A minibinder against a Lactiplantibacillus plantarum glycosyltransferase

This site on a glycosyltransferase from Lactiplantibacillus plantarum posed a mixed chemical problem. A strand offered backbone hydrogen bonds, while the helices beside it presented leucine, methionine and tyrosine side chains among charged arginines and glutamates. A binder had to cover the oily surface without leaving polar groups buried and unpartnered. All structures and binding effects described here were model predictions, and experiments might show something different.

The target sequence, possibly one domain of the enzyme, was: MVEDYSGLMSIYSKESPDLLRNAFDSILAQTILPKEFVCVLDGPIGLKLTEVVKWFKSECINRNIKIVFVKNPVNCGLGISLAEGLRACSYEYIGRFDSDDLNNPERMEVMLNYMLDCKINLNAVRTK

The starting binder, 64 residues long, was: MKKYDMIKKLKKVSDKEFEEAFKKIEKIADKLKKEGYKNVKYFIKKIKEKGEEVYKFLELSFED

Structure prediction before any mutation:
Amino acid sequence: MVEDYSGLMSIYSKESPDLLRNAFDSILAQTILPKEFVCVLDGPIGLKLTEVVKWFKSECINRNIKIVFVKNPVNCGLGISLAEGLRACSYEYIGRFDSDDLNNPERMEVMLNYMLDCKINLNAVRTK
Amino acid sequence: MKKYDMIKKLKKVSDKEFEEAFKKIEKIADKLKKEGYKNVKYFIKKIKEKGEEVYKFLELSFED
């Protein structure tokens, strides 16, 4: 499969830095890496979380993953945060990752295989 | 528990084009249920910009 995708995560001030680090590690361990990752910073996040995010930015650069930040000046909540992040994603396929969850290594590969197998390509649907 | 989730971003599409994409997601969901995946769900999400509906998304999720 050669379809690129965007990763998406929302982070706010009360996230656990350790859980966030583990979530990021599981994203970097995906069998198919995102080509772009959108981090929504939903209000100020403090020093410890900033250090984890800065480390993740460095890891993305090393792996040729475009990292994008969307910064809200105040906490707006998950719904608004995700909507803003979705608009910032450049690719049609988007993986939403929770900041406090671990991801099985094959998650994105499995999802891409299912979505592409069924030809969710509007051009194909529209040809007579 | 293994969780799987993906979102498909749709550009401005006609109602007919959206319906066809939705039918394809339904077929994927049926296939996943047959293969034994649990909690198979799909959703439509619409995002407005300046009062207009600009983006439509189809989300598919399931569990192992």
């Amino acid at each position: 499969m050669v379809e690129d995708y965007s990763g998406l995560m929302s982070i706010y001030s009360k996230e656990s830095p350790d859980l966030l680090r583990n979530a990021f590690d599981s994203i970097l361990a995906q069998t198919i890496l995102p080509k772009e990752f959108v981090c929504v910073l939903d209000g100020p996040i403090g020093l410890k979380l900033t250090e984890v995010v800065k480390w993740f930015k460095s890891e993305c650069i090393n792996r040729n993953i475009k990292i994008v930040f969307v910064k809200n000046p105040v906490n707006c909540g998950l719904g608004i945060s995700l909507a803003e992040g979705l608009r910032a994603c450049s690719y049609e396929y988007i993986g939403r990752f929770d900041s406090d969850d671990l991801n099985n290594p094959e998650r994105m590969e499995v999802m891409l295989n299912y979505m592409l197998d069924c030809k969710i390509n509007l051009n194909a649907v529209r040809t007579k | 528990m293994k969780k799987y989730d993906m979102i498909k971003k749709l550009k401005k599409v006609s109602d007919k084009e959206f319906e066809e994409a939705f039918k394809k997601i339904e077929k994927i969901a049926d296939k996943l249920k047959k293969e034994g995946y649990k909690n198979v769900k799909y959703f439509i999400k619409k995002i407005k910009e300046k009062g207009e509906e600009v983006y439509k998304f189809l989300e598919l999720s399931f569990e192992d």

The binder's first strand paired with the target's strand, with binder I7 and K9 making backbone hydrogen bonds to target I94 and E92. Its first helix lay against target Y114 and M115, and its second and third strands reached target L86 and its neighbors. Each variant was built on the baseline, the best design so far, and compared with it. Every position changed belonged to the binder.

The first variant, Y55->F in the third strand, was predicted to be neutral. Phenylalanine rested against target R87 just as tyrosine had, suggesting that the ring was enough and the hydroxyl added little. Elsewhere, binder I28 lost contact with target M115 and binder K45 with target L86, at no evident cost. The baseline kept its tyrosine.

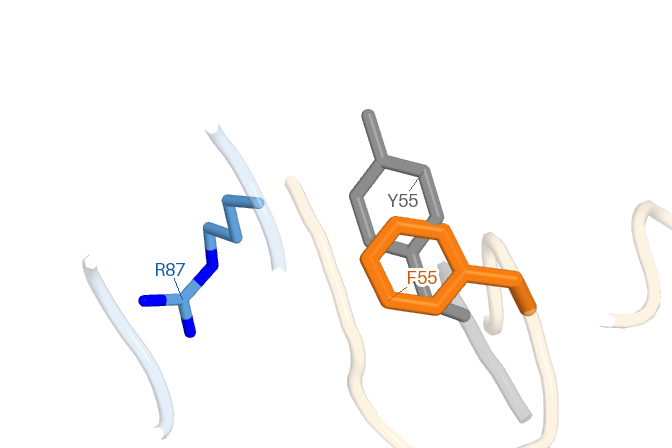
Y55->F beside target R87, with the old side chain in gray, the new one in orange and target residues in blue. Here and below, any dashes link polar atoms that lie close in one sampled model; the text follows the consensus of the predictions, so the two can differ.

Combining L10->D in the first strand with E17->W in the first helix made predicted binding much weaker. L10 had lain against target L122, which E17 only grazed. The variant could not be placed reliably on the target, so its new contacts were unknown. A carboxylate beside a leucine or the bulk of tryptophan could have been responsible, and neither change was kept.

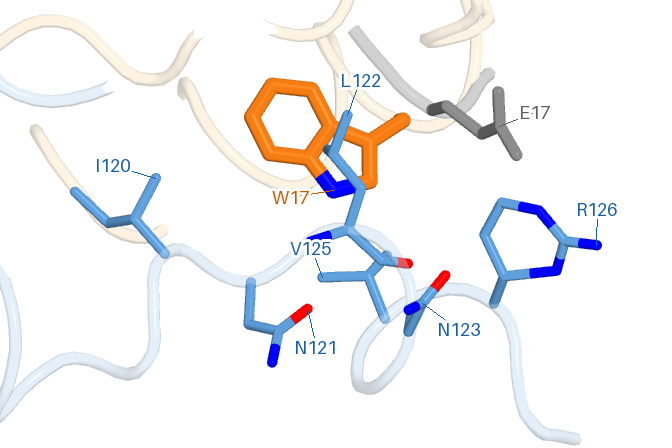
E17->W, overlaid on the earlier design's pose, near target I120, L122 and R126.

I7->T, in the first strand, was predicted to be deleterious. Isoleucine had touched target L86 while its backbone paired with target I94, and with threonine no dependable binding arrangement emerged. Both residues branch at the beta carbon and suit strands, so the likelier problem was that threonine put a smaller, polar side chain on a hydrophobic patch. I7 stayed.

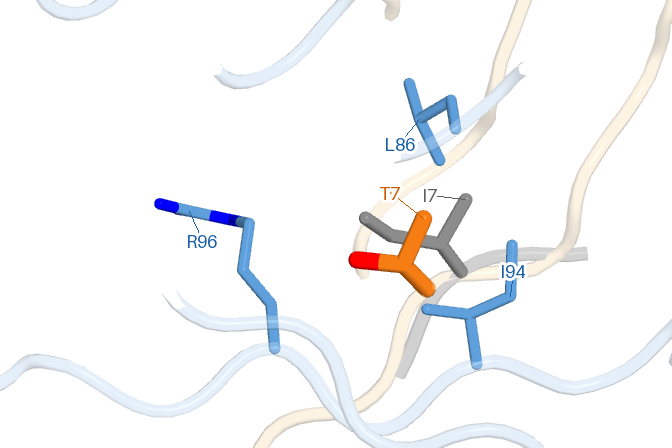
I7->T with target L86, I94 and R96.

Predicted binding was also weaker with Y4->M in the first strand and I47->V in the second. Y4 had spanned target R107, V110 and M111, while I47 had met target A83 and L86. The variant's position on the target was uncertain. Losing a flat ring and shortening an aliphatic side chain could each have loosened the fit, and the pair was discarded.

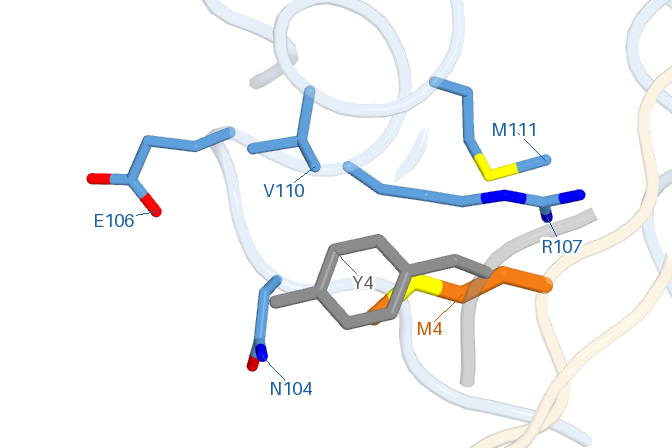
Y4->M among target N104, E106, R107, V110 and M111.

K24->R and K31->Y, both in the first helix, were together predicted to be beneficial. K24 had lain along target K119 and I120 and hydrogen-bonded to the K119 backbone, whereas arginine settled against target C118. At position 31, lysine had touched target Y114, and tyrosine reached both Y114 and L122, plausibly because a ring covers more nonpolar surface than a thin lysine chain.

Other contacts shifted too. Binder K9 gained a hydrogen bond to the backbone of target R87, while the binder lost the K8 salt bridge to target E92, the I28 contact with target M115 and the E35 hydrogen bond to target Y114. Neither change could be credited alone, and both entered the new baseline.

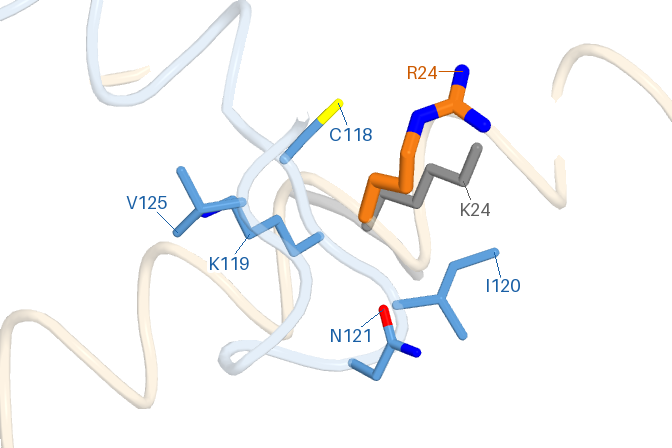
K24->R near target C118, K119 and I120.

Two changes in the first strand, K3->Q and K8->F, were predicted to be strongly deleterious. K3 had only brushed target N104 and R107, and K8 had leaned on target Y93. No trustworthy model of the complex resulted. Although phenylalanine might have seemed a natural partner for Y93, the variant also removed positive charge from a strand running past target glutamates, which may have mattered more. Both lysines were retained.

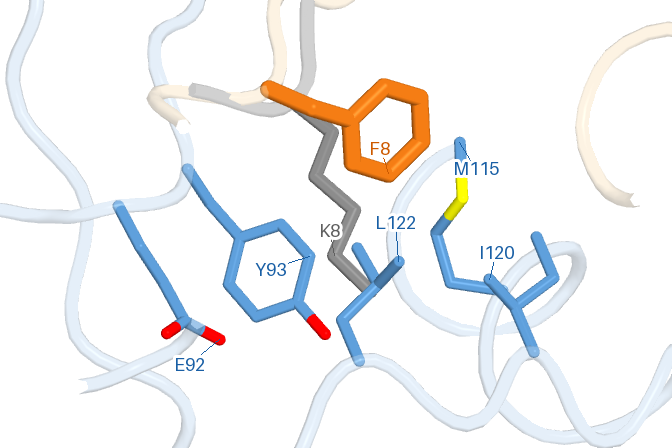
K8->F beside target E92, Y93 and M115.

With K9->R in the first strand and I47->V in the second, predicted binding was weaker. K9 had hydrogen-bonded to the backbone of target L86, R87 and C89 and touched target E92 and I94. Arginine preserved the C89 bond and the pairing and packing with E92, but lost the rest. Its broad guanidinium group probably fitted this cluster of carbonyls less well than lysine's compact ammonium group.

Meanwhile, V47 touched target R87 in place of A83 and L86. Binder K8 regained its salt bridge to target E92 and binder F57 reached target I94, but binder D5 lost a salt bridge to target R107. The baseline was unchanged.

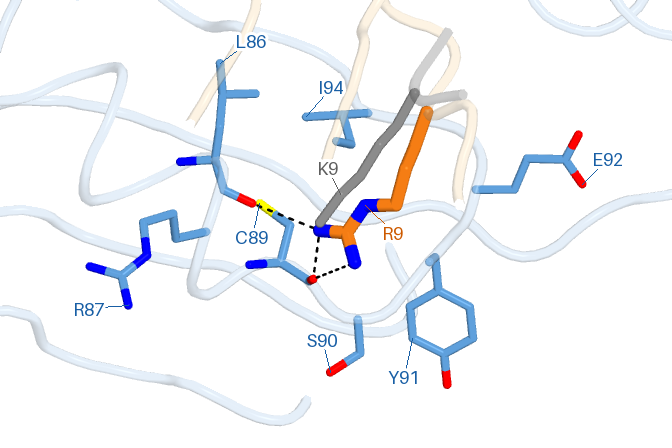
K9->R with target L86, R87, C89, E92 and I94.

Pairing K8->M in the first strand with E59->I in the third gave much weaker predicted binding. K8 had been against target Y93 and E59 at the fringe of target R96, and the variant found no convincing placement. Both changes replaced a charged side chain with an oily one near an opposite charge on the target, a possible reason for the loss. The pair was dropped.

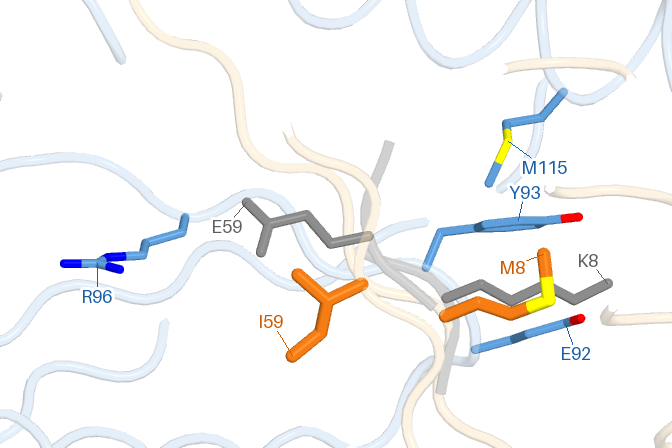
K8->M and E59->I with target E92, Y93, R96 and M115.

Y4->L in the first strand with F57->L in the third was predicted to be highly deleterious. In this baseline, Y4 lay across target N104, R107, V110 and M111 and hydrogen-bonded to target E106, while F57 covered target L86. The leucines' contacts could not be established. Leucine offers neither a broad aromatic face nor a hydroxyl, so either site may have suffered, and both rings stayed.

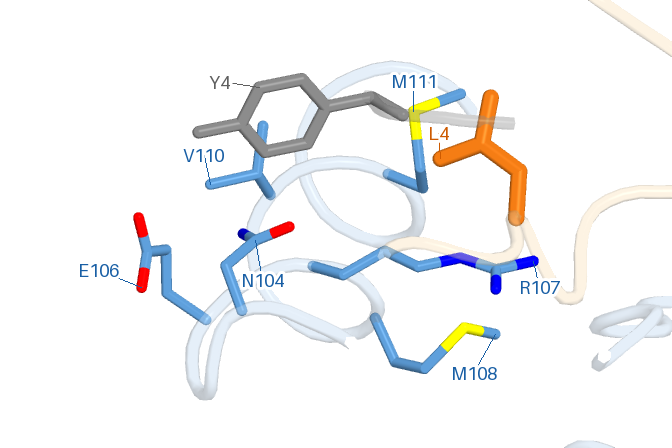
Y4->L, overlaid on the earlier design's pose, among target N104, E106, R107, V110 and M111.

Predicted binding became far weaker with D5->E and K9->D, both in the first strand. D5 had held target R107 through a backbone hydrogen bond and a salt bridge, and K9 had bonded to the carbonyls around target C89. The model gave no reliable complex. Aspartate at position 9 could not have donated those side-chain hydrogen bonds and would have brought negative charge near target E92. That seemed the likelier cause, though the longer acid at position 5 was not tested separately. Neither change was adopted.

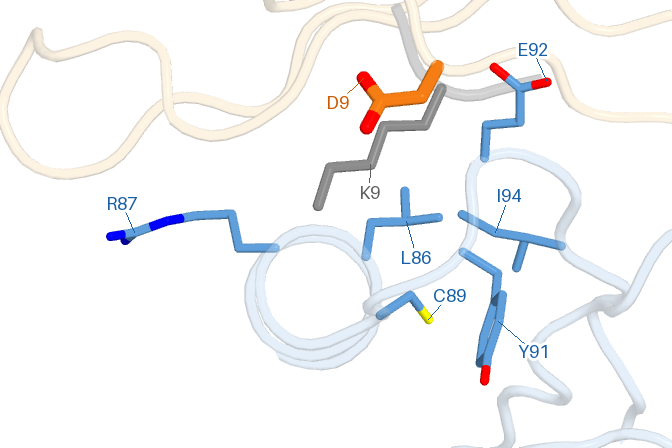
K9->D, overlaid on the earlier design's pose, beside target L86, R87, C89 and E92.

On its own, Y31->L in the first helix was predicted to be deleterious. Leucine still touched target Y114 but no longer reached L122, and binder K9 lost its bonds to the backbone of target L86 and R87. Added salt bridges, from binder D5 to target R96 and binder K8 to target E92, and a contact between binder F57 and target I94 did not compensate. Tyrosine's reach or aromatic character appeared to matter beyond simple hydrophobicity, and it was kept.

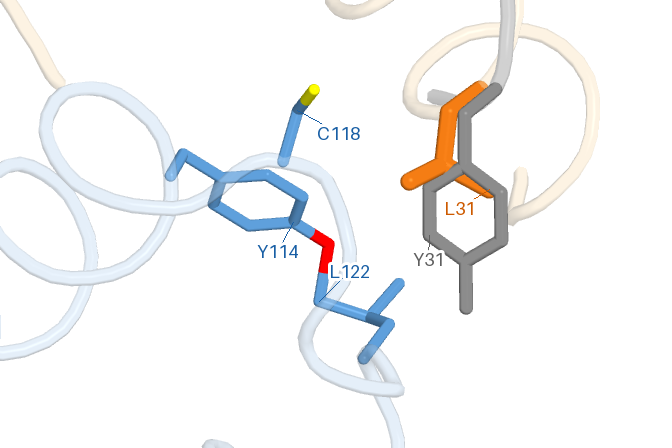
Y31->L with target Y114, C118 and L122.

Y4->W, a single change in the first strand, made predicted binding much weaker. Tyrosine had fitted among target N104, R107, V110 and M111 and bonded to E106, whereas tryptophan left the binding arrangement unresolved. The indole may have been too wide or unable to reproduce the hydroxyl's bond. Along with the methionine and leucine variants, this pointed to a preference for tyrosine itself, which remained.

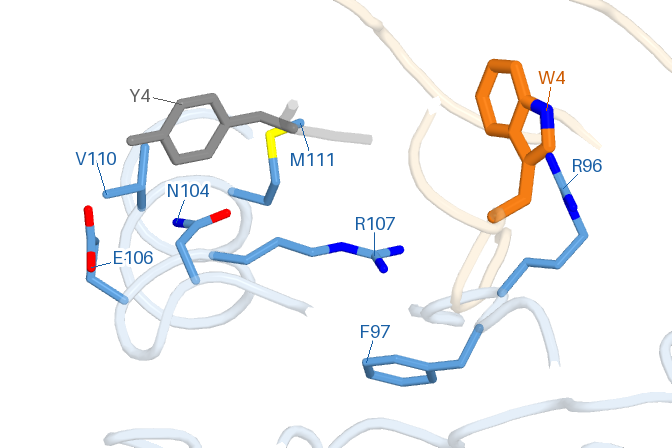
Y4->W, overlaid on the earlier design's pose, among target N104, E106, R107, V110 and M111.

The combination of K9->Y in the first strand and I28->L in the first helix was predicted to be deleterious. Y9 kept the backbone pairing and packing with target E92 but gave up the bonds to target L86, R87 and C89 and the contact with I94. L28 added target C118 to the Y114 contact that isoleucine had made. Binder Y37 gained a hydrogen bond to target Y114, and binder D5 lost its salt bridge to target R107. The missing lysine bonds plausibly outweighed the gains, and the variant was set aside.

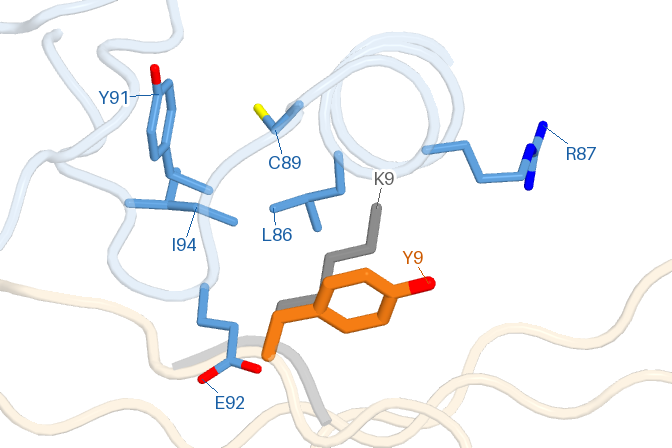
K9->Y beside target L86, R87, C89, E92 and I94.

For K8->I in the first strand with F62->E in the third, predicted binding was far weaker. K8 had contacted target Y93, and F62 had nestled against target M111 and Y114. No credible placement was obtained. Burying glutamate on that nonpolar surface would probably have been costly, although the lost lysine could also have contributed. The baseline stood.

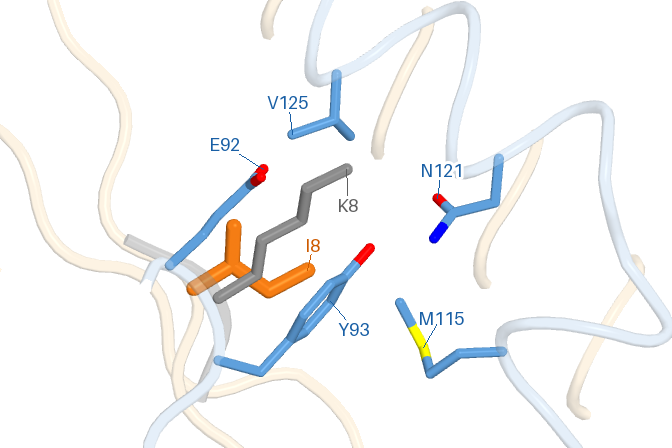
K8->I near target E92, Y93 and M115.

D5->S, in the first strand, was predicted to be beneficial. The backbone hydrogen bond to target R107 persisted, and an ordinary hydrogen bond from serine replaced aspartate's salt bridge to the same arginine. A small neutral hydroxyl may have satisfied R107 at a lower cost in shedding water than a carboxylate. S5 joined the baseline.

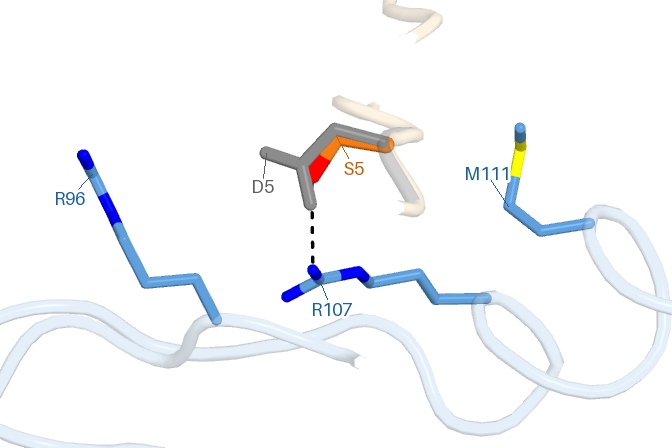
D5->S with target R96, R107 and M111.

Together, K9->R in the first strand and L60->F in the third were predicted to be strongly deleterious. Arginine retained the bonds to the backbone of target L86 and C89 and the interactions with E92, but lost the R87 bond and the I94 contact. Position 60 switched from target M111 to M115. Arginine again seemed an imperfect substitute, and the ring may have fitted poorly between the methionines, but these modest shifts did not fully explain so large an effect. Neither change was carried forward.

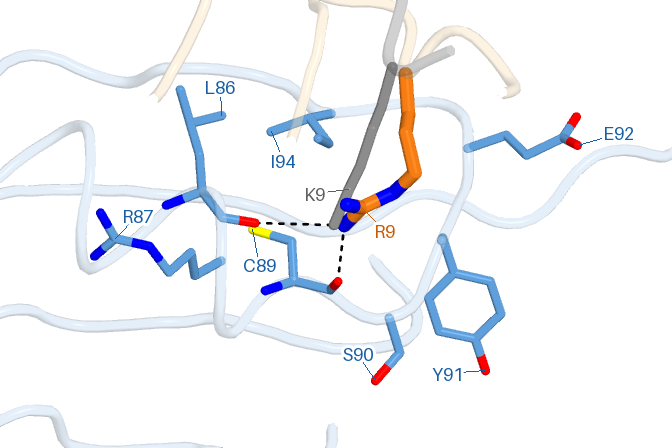
K9->R among target L86, R87, C89, E92 and I94.

L10->M in the first strand with L32->A in the first helix gave stronger predicted binding. In this baseline L10 no longer made persistent contact with the target, and neither did methionine. L32 had pressed against target Y114, which alanine hardly reached. Binder K8 recovered its salt bridge to target E92, but that had also happened in variants predicted to bind more weakly, so the contacts did not explain the gain. Both changes were kept.

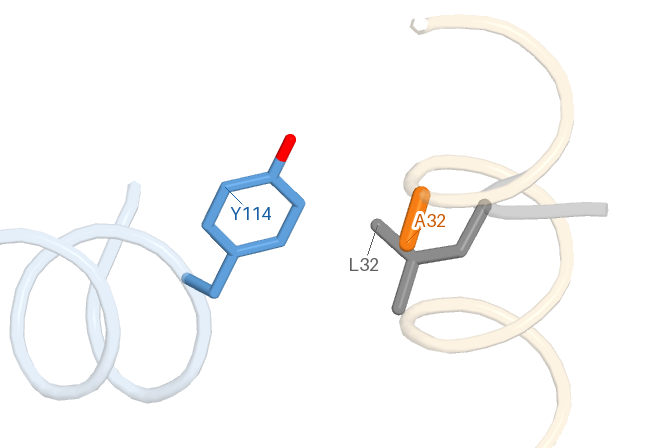
L32->A beside target Y114.

That variant was the best design overall, carrying D5->S, L10->M, K24->R, K31->Y and L32->A. Its interface was modelled with confidence, and its predicted binding was much stronger than that of the starting binder.

The final sequence was: MKKYSMIKKMKKVSDKEFEEAFKRIEKIADYAKKEGYKNVKYFIKKIKEKGEEVYKFLELSFED

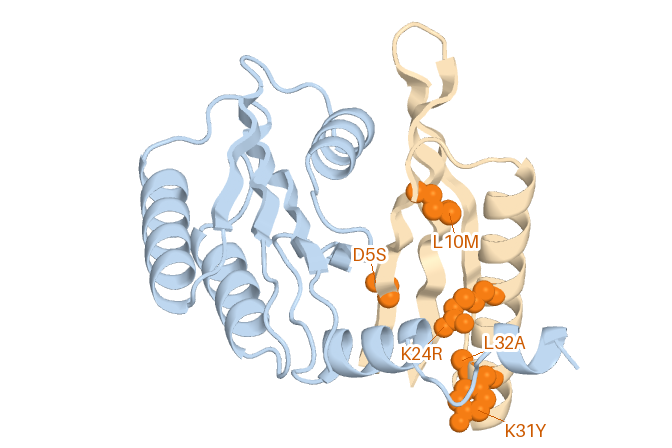
The final complex, with the target in pale blue, the binder in pale orange and side chains that differ from the start as orange spheres.

For this target, the predictions favored a binder strand paired with target E92 and I94 and carrying well-matched side chains. These were tyrosine at position 4 to cover target V110 and M111 and bond to E106, serine at 5 for target R107, and a hydrophobic isoleucine at 7 against target L86. They also favored lysine at 8 near target E92 and Y93, and lysine at 9 for the backbone of target L86, R87 and C89, although both were only ever replaced alongside another change.

Around that strand, the preferred design covered the target's helices with nonpolar side chains. Binder M6, L60 and F62 gathered around target M111, binder I28 and Y31 met target Y114, and binder I47 and F57 met target A83 and L86. Position 31 did better with tyrosine than leucine, 55 accepted either tyrosine or phenylalanine, and 32 did not need a large side chain. The predictions argued against tryptophan at 4 and threonine at 7 and, less directly, against aliphatic residues at 4, replacing either of those lysines, or putting acids against the target's hydrophobic patches.